# A ranked series of nanobody mutants against an Arsenophonus CesT family chaperone

The target was a CesT family type III secretion system chaperone from Arsenophonus.

Target sequence: MRDEFAAQLTLLYENIGLQLPINFNQIDFSIRVDGKFSVRLIEYPVGRLVLCTVLQTISQEKILELMKFNLINHQMHQPVLAISDDKQLVIWQGFTDMVFSEKNLIGRFDEFVQFSELMLEIIA

The binder was a 116-residue nanobody (VHH), starting from this sequence: EVQLVESGGGLVQPGRSLTLSCAASGFTFRYAEMGWYRQAPGKQRELVAAIFDTDTWYADSVKGRFTISRDNAKNSIYLQMNSLRPEDTALYYCAAFDVFRVKEYWGQGTQVTVSS

Here is the predicted structure of the unmutated complex.
């Protein structure tokens, strides 16, 4: 629901020290991580928060290397690696029907950022 | 090239109906989340209605009066607007979120004016 998504955005922005944009009716928000990349906050489909980072285009050789990170693992919240139709590396993580505690949402955002930083280092 | 082309806007009297259409091309329509936004003079753009597959969402101000629908064979969405009010006067935009490119696209808008 839109109200739940807006509440999640407000919580996250306040905890990382940013001002939430006035227009809550946008479908795509972005947080810049130290000039390295942006984390987009997307409601897709309605009622689901998605964290998403779109990075540079990558070679087929790098795709094969990165696919190892999609193997079976014990991490419950590991982001998914994908390739867009524009051949860019996409890192995303979805959350179902949002009644998060404040700490859980912030923790997931931090983990998503750390994973994205690692991917950026690998493809450099 | 992605295109979203709105049509069906116009000047109507309060209480009457309009149907807006949006024809889409240049992306995988079947899996896109589609929506209608509107922006009145001096106001922020707001989401009016959205549709993903068969799931719909409506702003409270239009619930019961407006209906969004999609036709995947025609790559089109529609907004049936009934019981129009002067406060529905706005430029109405079609929007799409293309999941395979992780991009949103916007049409140019179609004007709806509700006035006596």
């Amino acid at each position: 629901m839109r109200d739940e998504f807006a509440a999640q955005l407000t919580l996250l922005y306040e905890n990382i020290g940013l001002q939430l944009p006035i227009n809550f009716n946008q479908i795509d928000f972005s947080i810049r991580v130290d000039g390295k990349f942006s984390v987009r906050l997307i409601e897709y489909p309605v009622g689901r928060l998605v964290l998403c980072t779109v990075l540079q285009t990558i070679s087929q050789e790098k795709i094969l290397e990165l696919m190892k990170f999609n193997l079976i693992n014990h991490q419950m919240h590991q982001p998914v690696l994908a390739i867009s139709d524009d051949k860019q590396l996409v890192i995303w993580q979805g959350f179902t029907d949002m009644v998060f505690s404040e700490k859980n949402l912030i923790g997931r955002f931090d983990e998503f950022v750390q994973f994205s930083e690692l991917m950026l280092e690998i493809i450099a | 090239e992605v295109q979203l082309v709105e049509s069906g806007g116009g000047l109507v009297q309060p209480g009457r109906s309009l149907t807006l259409s949006c024809a889409a091309s240049g992306f995988t329509f079947r899996y896109a989340e589609m929506g209608w936004y509107r922006q009145a003079p001096g106001k922020q753009r707001e989401l009016v209605a959205a549709i993903f597959d068969t799931d719909t969402w409506y702003a409270d101000s239009v619930k019961g009066r407006f209906t969004i629908s999609r036709d995947n064979a025609k790559n089109s969405i529609y907004l049936q607007m009934n019981s129009l009010r002067p406060e529905d006067t706005a430029l109405y935009y079609c929007a799409a979120f293309d999941v395979f490119r992780v991009k949103e696209y916007w049409g140019q808008g179609t004007q709806v004016t509700v006035s006596s």

The site on the target included a largely nonpolar stretch (I42, Y44, P45 and V46) and the strand residues R40, C52, V54 and V90. It also took in the helix residue R2, a loop carrying I27 and D28, and another carrying D85 and D86. Numbering here is sequential along each chain and follows no antibody scheme.

Each mutant was made from the best design so far, called the template, and compared with it. All structures and binding effects were computed rather than measured, and may be mistaken.

## F100I

F100, in the binder's CDR3, lay against target D85 and shared a backbone-to-backbone hydrogen bond with it. Relative to the template, F100I was predicted to bind far worse, and it was dropped. The mutant could not be placed on the target with confidence. Isoleucine branches close to the backbone and may have disturbed the loop, but no reliable contacts were available to support that.

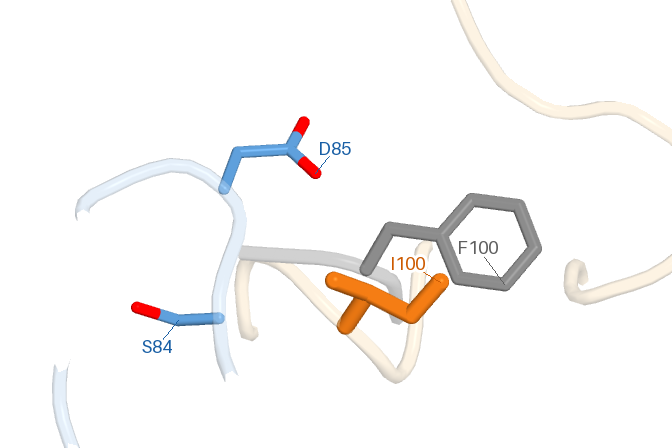
F100I beside target S84 and D85, with the old side chain in gray, the new one in orange and target residues in blue. Dashes in these pictures mark polar contacts in a single prediction; the text goes by what most predictions agree on, which may be fewer bonds.

## F100R

The same phenylalanine, resting on target D85, was changed to arginine. With F100R in place, the binder was expected to bind better, and this mutant became the template. R100 kept the backbone hydrogen bond and the packing while adding a salt bridge to D85. The gain probably came from giving an acidic neighbor a complementary charge.

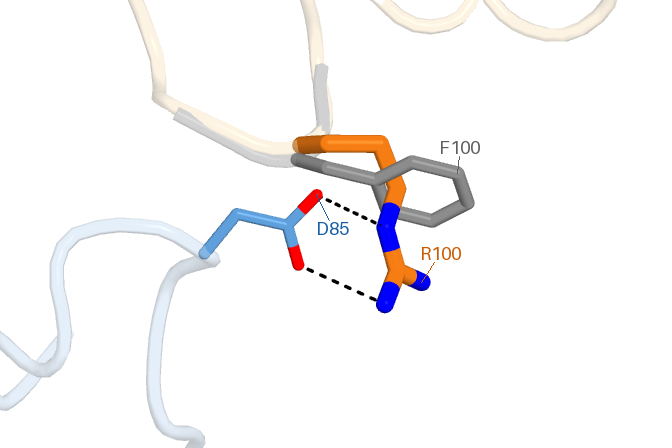
F100R shown with target D85.

## V102Y

Binder V102, in CDR3, nestled against target C52, V54 and V90, and its backbone hydrogen-bonded to target R40. After V102Y, the modelled hold on the target was far looser than the template's, so valine stayed. No dependable bound structure emerged. A large ring with a polar tip was probably too much for a nonpolar spot that accommodated valine.

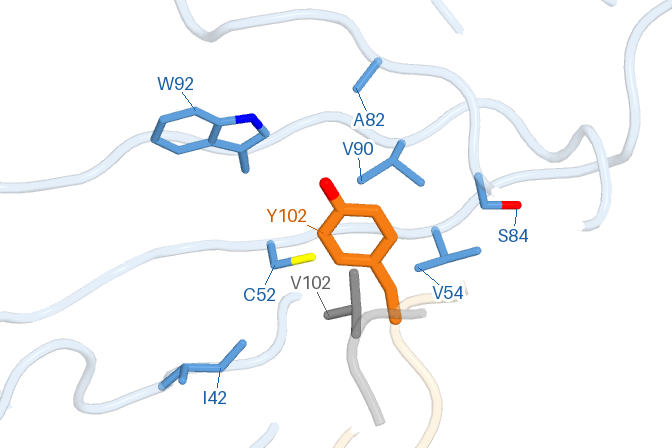
V102Y among target I42, C52, V54, A82, S84, V90 and W92.

## E104R

E104, in the binder's CDR3, touched target I27 and sat near the like charge of target D28. Against the template, E104R was predicted to make a better binder, and it was carried forward with F100R. Arginine still touched I27 and now formed a salt bridge with D28. Turning repulsion into attraction was the likely benefit.

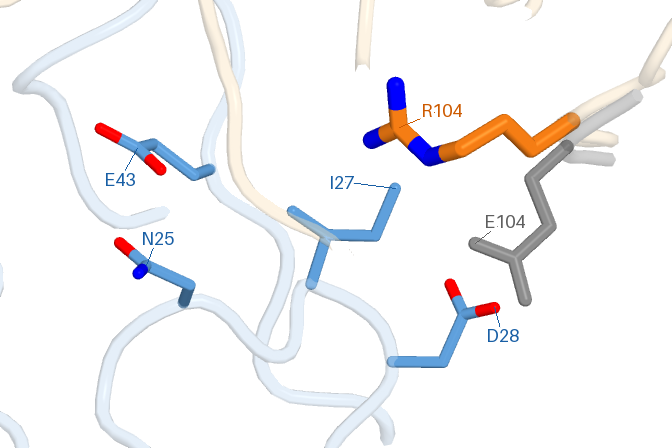
E104R with target N25, I27, D28 and E43.

## R100P

Proline replaced binder R100, which met target D85 through packing, a backbone hydrogen bond and a salt bridge. The sequence containing R100P was computed to bind more loosely and was set aside. The packing and hydrogen bond survived, but the salt bridge went, as did a contact between binder Q44 and target N23. This again suggested that positive charge was useful here.

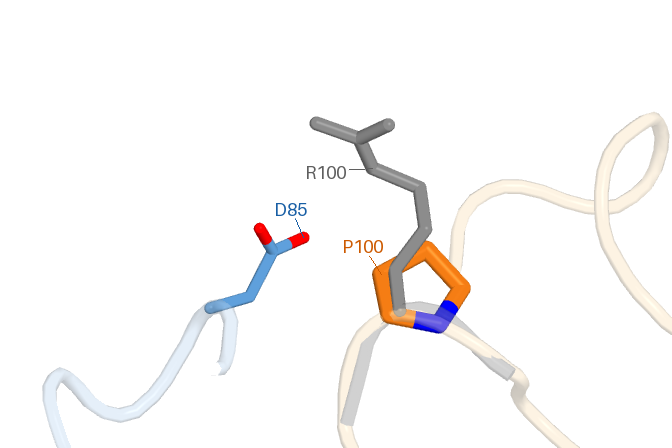
R100P next to target D85.

## F97Y

Binder F97, in CDR3, rested on target I42 and Y44, and tyrosine added a hydroxyl to its ring. The prediction was that F97Y weakened binding, so it was not kept. Y97 touched the same residues, while binder Y37 lost contact with target I27. The hydroxyl may have fitted poorly in nonpolar surroundings and shifted the binder.

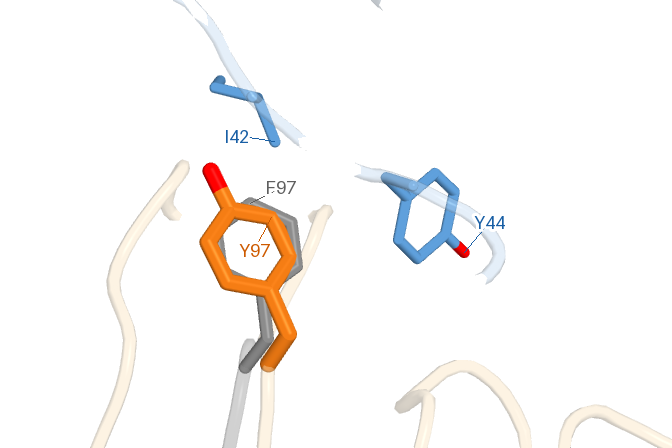
F97Y with target I42 and Y44.

## R101E

This edit reversed the charge of binder R101, a CDR3 residue that leaned on target D86 and formed a salt bridge with it. Relative to the template, R101E was expected to bind far worse, and arginine was retained. Glutamate touched target D85 and brought its negative charge close to both D85 and D86. Repulsion in place of a salt bridge probably explained the size of the loss.

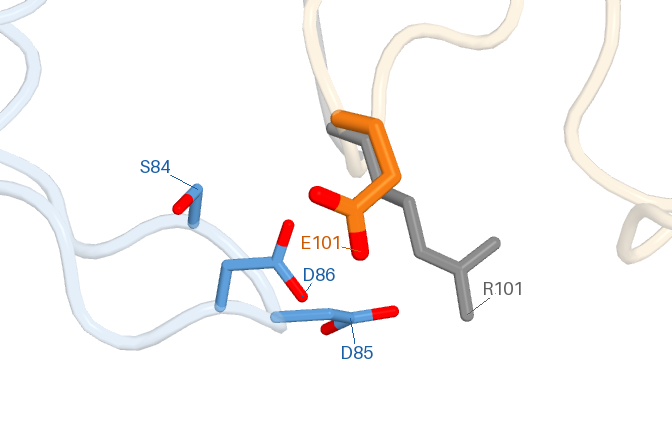
R101E beside target S84, D85 and D86.

## V99L

Binder V99, in CDR3, sat against target Y44. With the longer leucine in place, predicted binding was worse, and the template stood. L99 still reached Y44, but binder E33 lost its contact with target P45 and its hydrogen bond to the backbone of target V46. The extra bulk may have displaced this neighboring part of the interface.

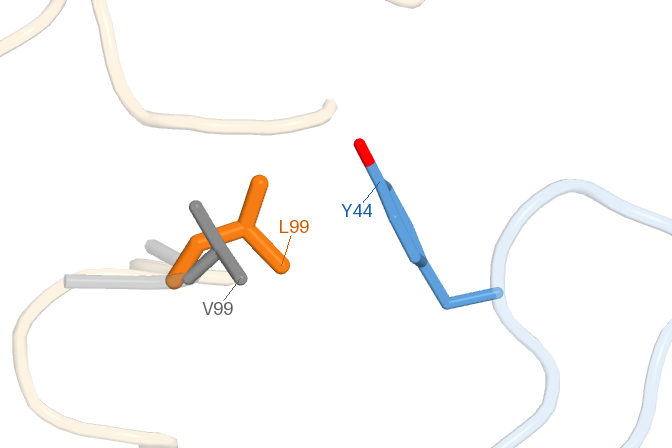
V99L shown with target Y44.

## V99Y

The valine touching target Y44 was next replaced with tyrosine. After V99Y, the binder was modelled as holding on more loosely than the template, which kept its valine. Y99 met Y44 and gained a hydrogen bond to the backbone of target E43, yet binder E33 came away from target Y44, P45 and V46. The new bond apparently did not repay the disruption caused by a larger side chain.

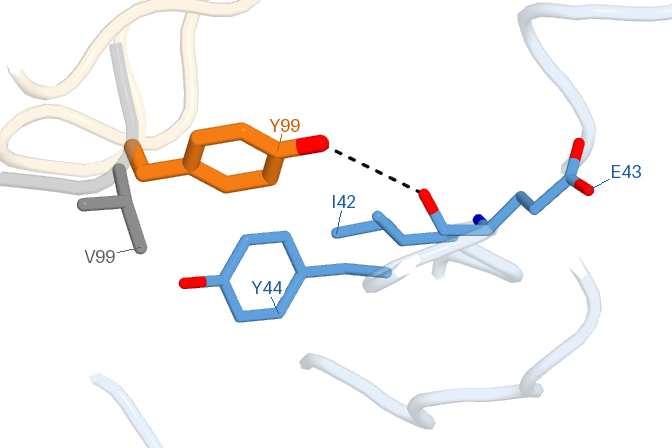
V99Y with target I42, E43 and Y44.

## F97W

Tryptophan enlarged the ring of binder F97, which lay on target I42 and Y44. Against the template, F97W was predicted to leave a far poorer binder and was discarded. W97 kept those partners, but the salt bridge from binder R104 to target D28 disappeared. The bigger ring may have pushed CDR3 out of position.

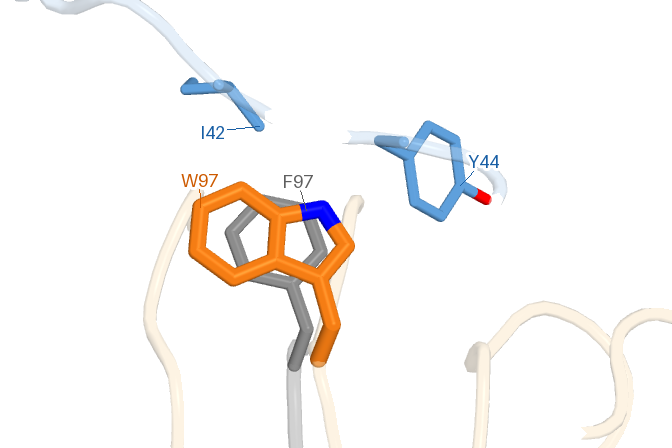
F97W beside target I42 and Y44.

## W57F

W57, in the binder's CDR2, contacted target R2 and V46. The sequence containing W57F bound with about the same computed tightness, and the template did not change. Phenylalanine reached the same residues, suggesting that the smaller aromatic ring was enough here.

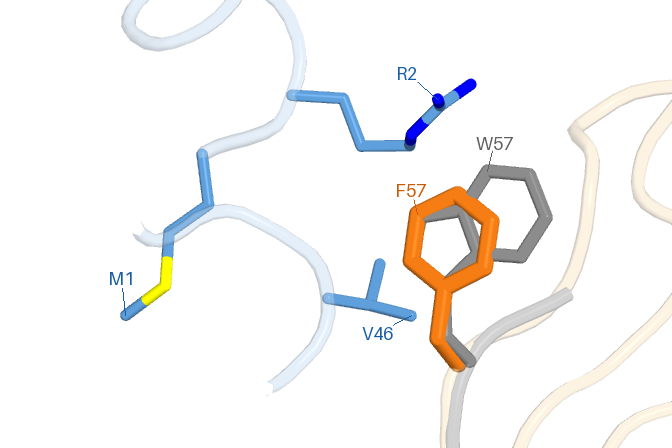
W57F with target M1, R2 and V46.

## K103Y

Binder K103, in CDR3, formed a salt bridge with target D86. The expectation from modelling was that K103Y left binding roughly unchanged, and lysine stayed. Tyrosine gave up the salt bridge and only grazed target R40. That bridge may have contributed little, perhaps because binder R101 already paired with D86.

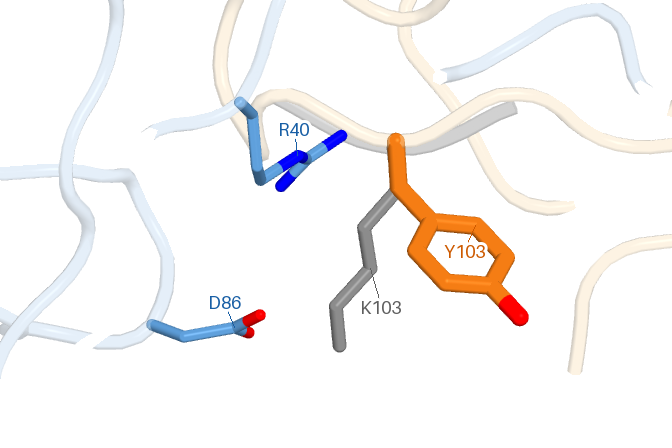
K103Y shown with target R40 and D86.

## R101L

Leucine removed the charge of binder R101, which had packed against target D86 in a salt bridge. Relative to the template, R101L was predicted to bind worse and was not adopted. L101 touched target D85 and D86 without any charge pairing. Binder K103 also lost its bridge to D86, and binder Q44 and F52 parted from target N23 and P45, respectively. The acidic loop seemed to prefer a positive residue here, with a neutral one costing less than a negative one.

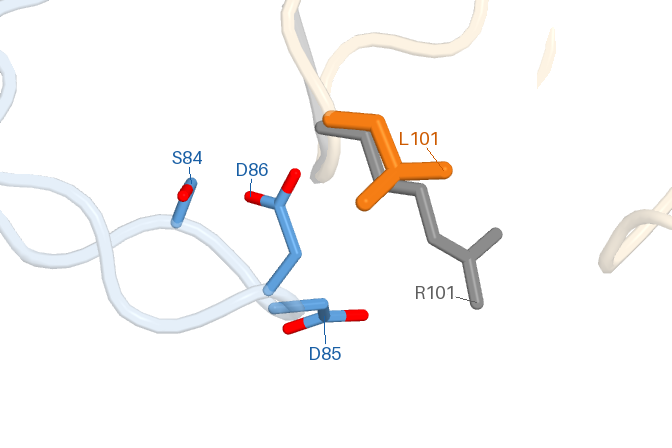
R101L next to target S84, D85 and D86.

## F52M

Binder F52, in CDR2, lay against target Y44 and P45. With methionine in its place, the binder was expected to bind better, and F52M joined F100R+E104R in the template. M52 touched the same residues, so the contacts did not explain the gain. A flexible nonpolar chain may simply have followed this surface more closely than a rigid ring.

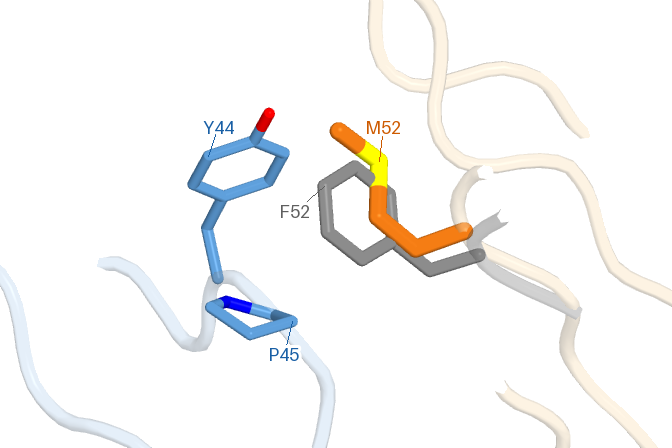
F52M with target Y44 and P45.

## F97R

Arginine was substituted for binder F97, the ring resting on target I42 and Y44. After F97R, the predicted grip was far looser than the template's, and phenylalanine remained. The mutant's position on the target was too uncertain for contacts to be read. Burying a charge against nonpolar side chains was a plausible cost.

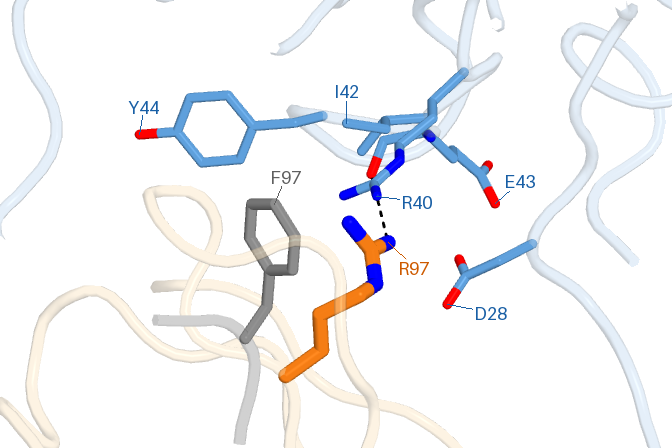
F97R among target D28, R40, I42, E43 and Y44.

## E33A

E33, in the binder's CDR1, lay along target Y44 and P45 and hydrogen-bonded to the backbone of target V46. Against the template, E33A was computed to give a much poorer binder and was rejected. Alanine retained only the Y44 contact, and binder V102 lost touch with target C52. The short side chain's inability to supply the hydrogen bond or reach P45 probably accounted for the loss.

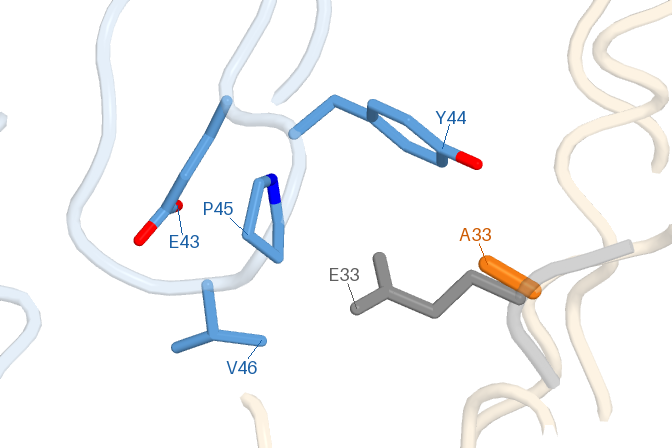
E33A beside target E43, Y44, P45 and V46.

## E33W

Tryptophan replaced the same glutamate, which touched target Y44 and P45 and bonded to the V46 backbone. The sequence containing E33W was predicted to bind far more loosely, so glutamate was kept. W33 lay against Y44 and V46 without the hydrogen bond. Binder W57 picked up target M1, while binder L47 left V46. As with alanine, the result suggested that glutamate's hydrogen bond mattered, and added bulk did not appear to replace it.

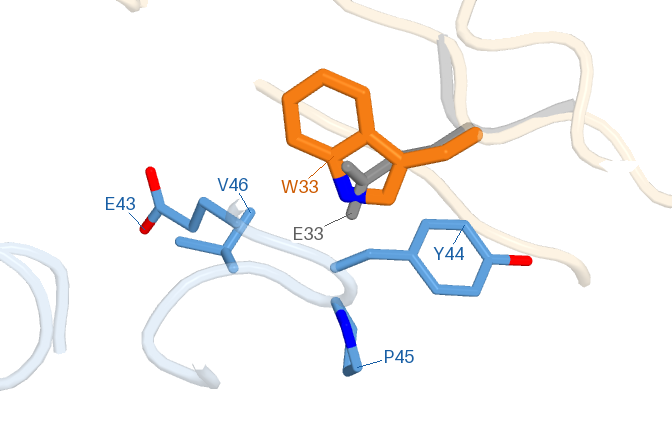
E33W with target E43, Y44, P45 and V46.

## F52M+F100R+E104R

The highest-ranked design carried F52M+F100R+E104R. It was predicted to bind far better than the start, and its interface was modelled with confidence.

Final sequence: EVQLVESGGGLVQPGRSLTLSCAASGFTFRYAEMGWYRQAPGKQRELVAAIMDTDTWYADSVKGRFTISRDNAKNSIYLQMNSLRPEDTALYYCAAFDVRRVKRYWGQGTQVTVSS

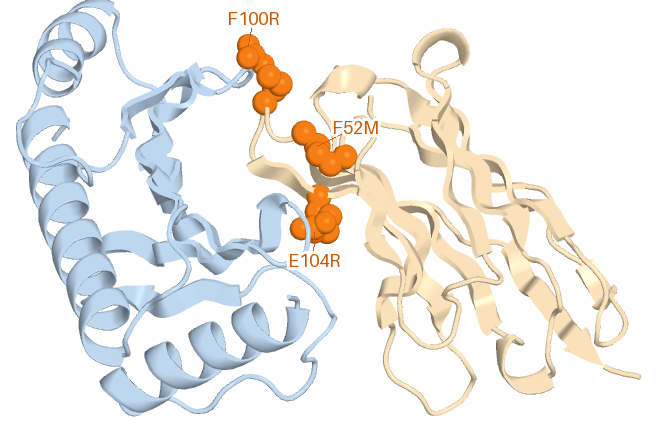
The whole final complex, with the target in pale blue, the binder in pale orange and the side chains of F52M+F100R+E104R as orange spheres.

## What the target wanted from a binder

The predictions favored positive CDR3 side chains facing the target's acidic loops: binder R100 at D85, R101 at D86 and R104 at D28. Glutamate at 101 or 104 was disfavored, whereas the charge at 103 appeared dispensable.

Around target I42 to V46, they favored closely fitted nonpolar residues on the binder: phenylalanine at 97, compact valine at 99 and methionine at 52, with either tryptophan or phenylalanine at 57. Binder E33 supplied a hydrogen bond to the target V46 backbone, and binder V102 suited the patch formed by target C52, V54 and V90.

The changes to avoid, by these predictions, were extra bulk at 97, 99 or 102, a hydroxyl or charge at 97, isoleucine or proline at 100, and loss of the hydrogen-bonding side chain at 33.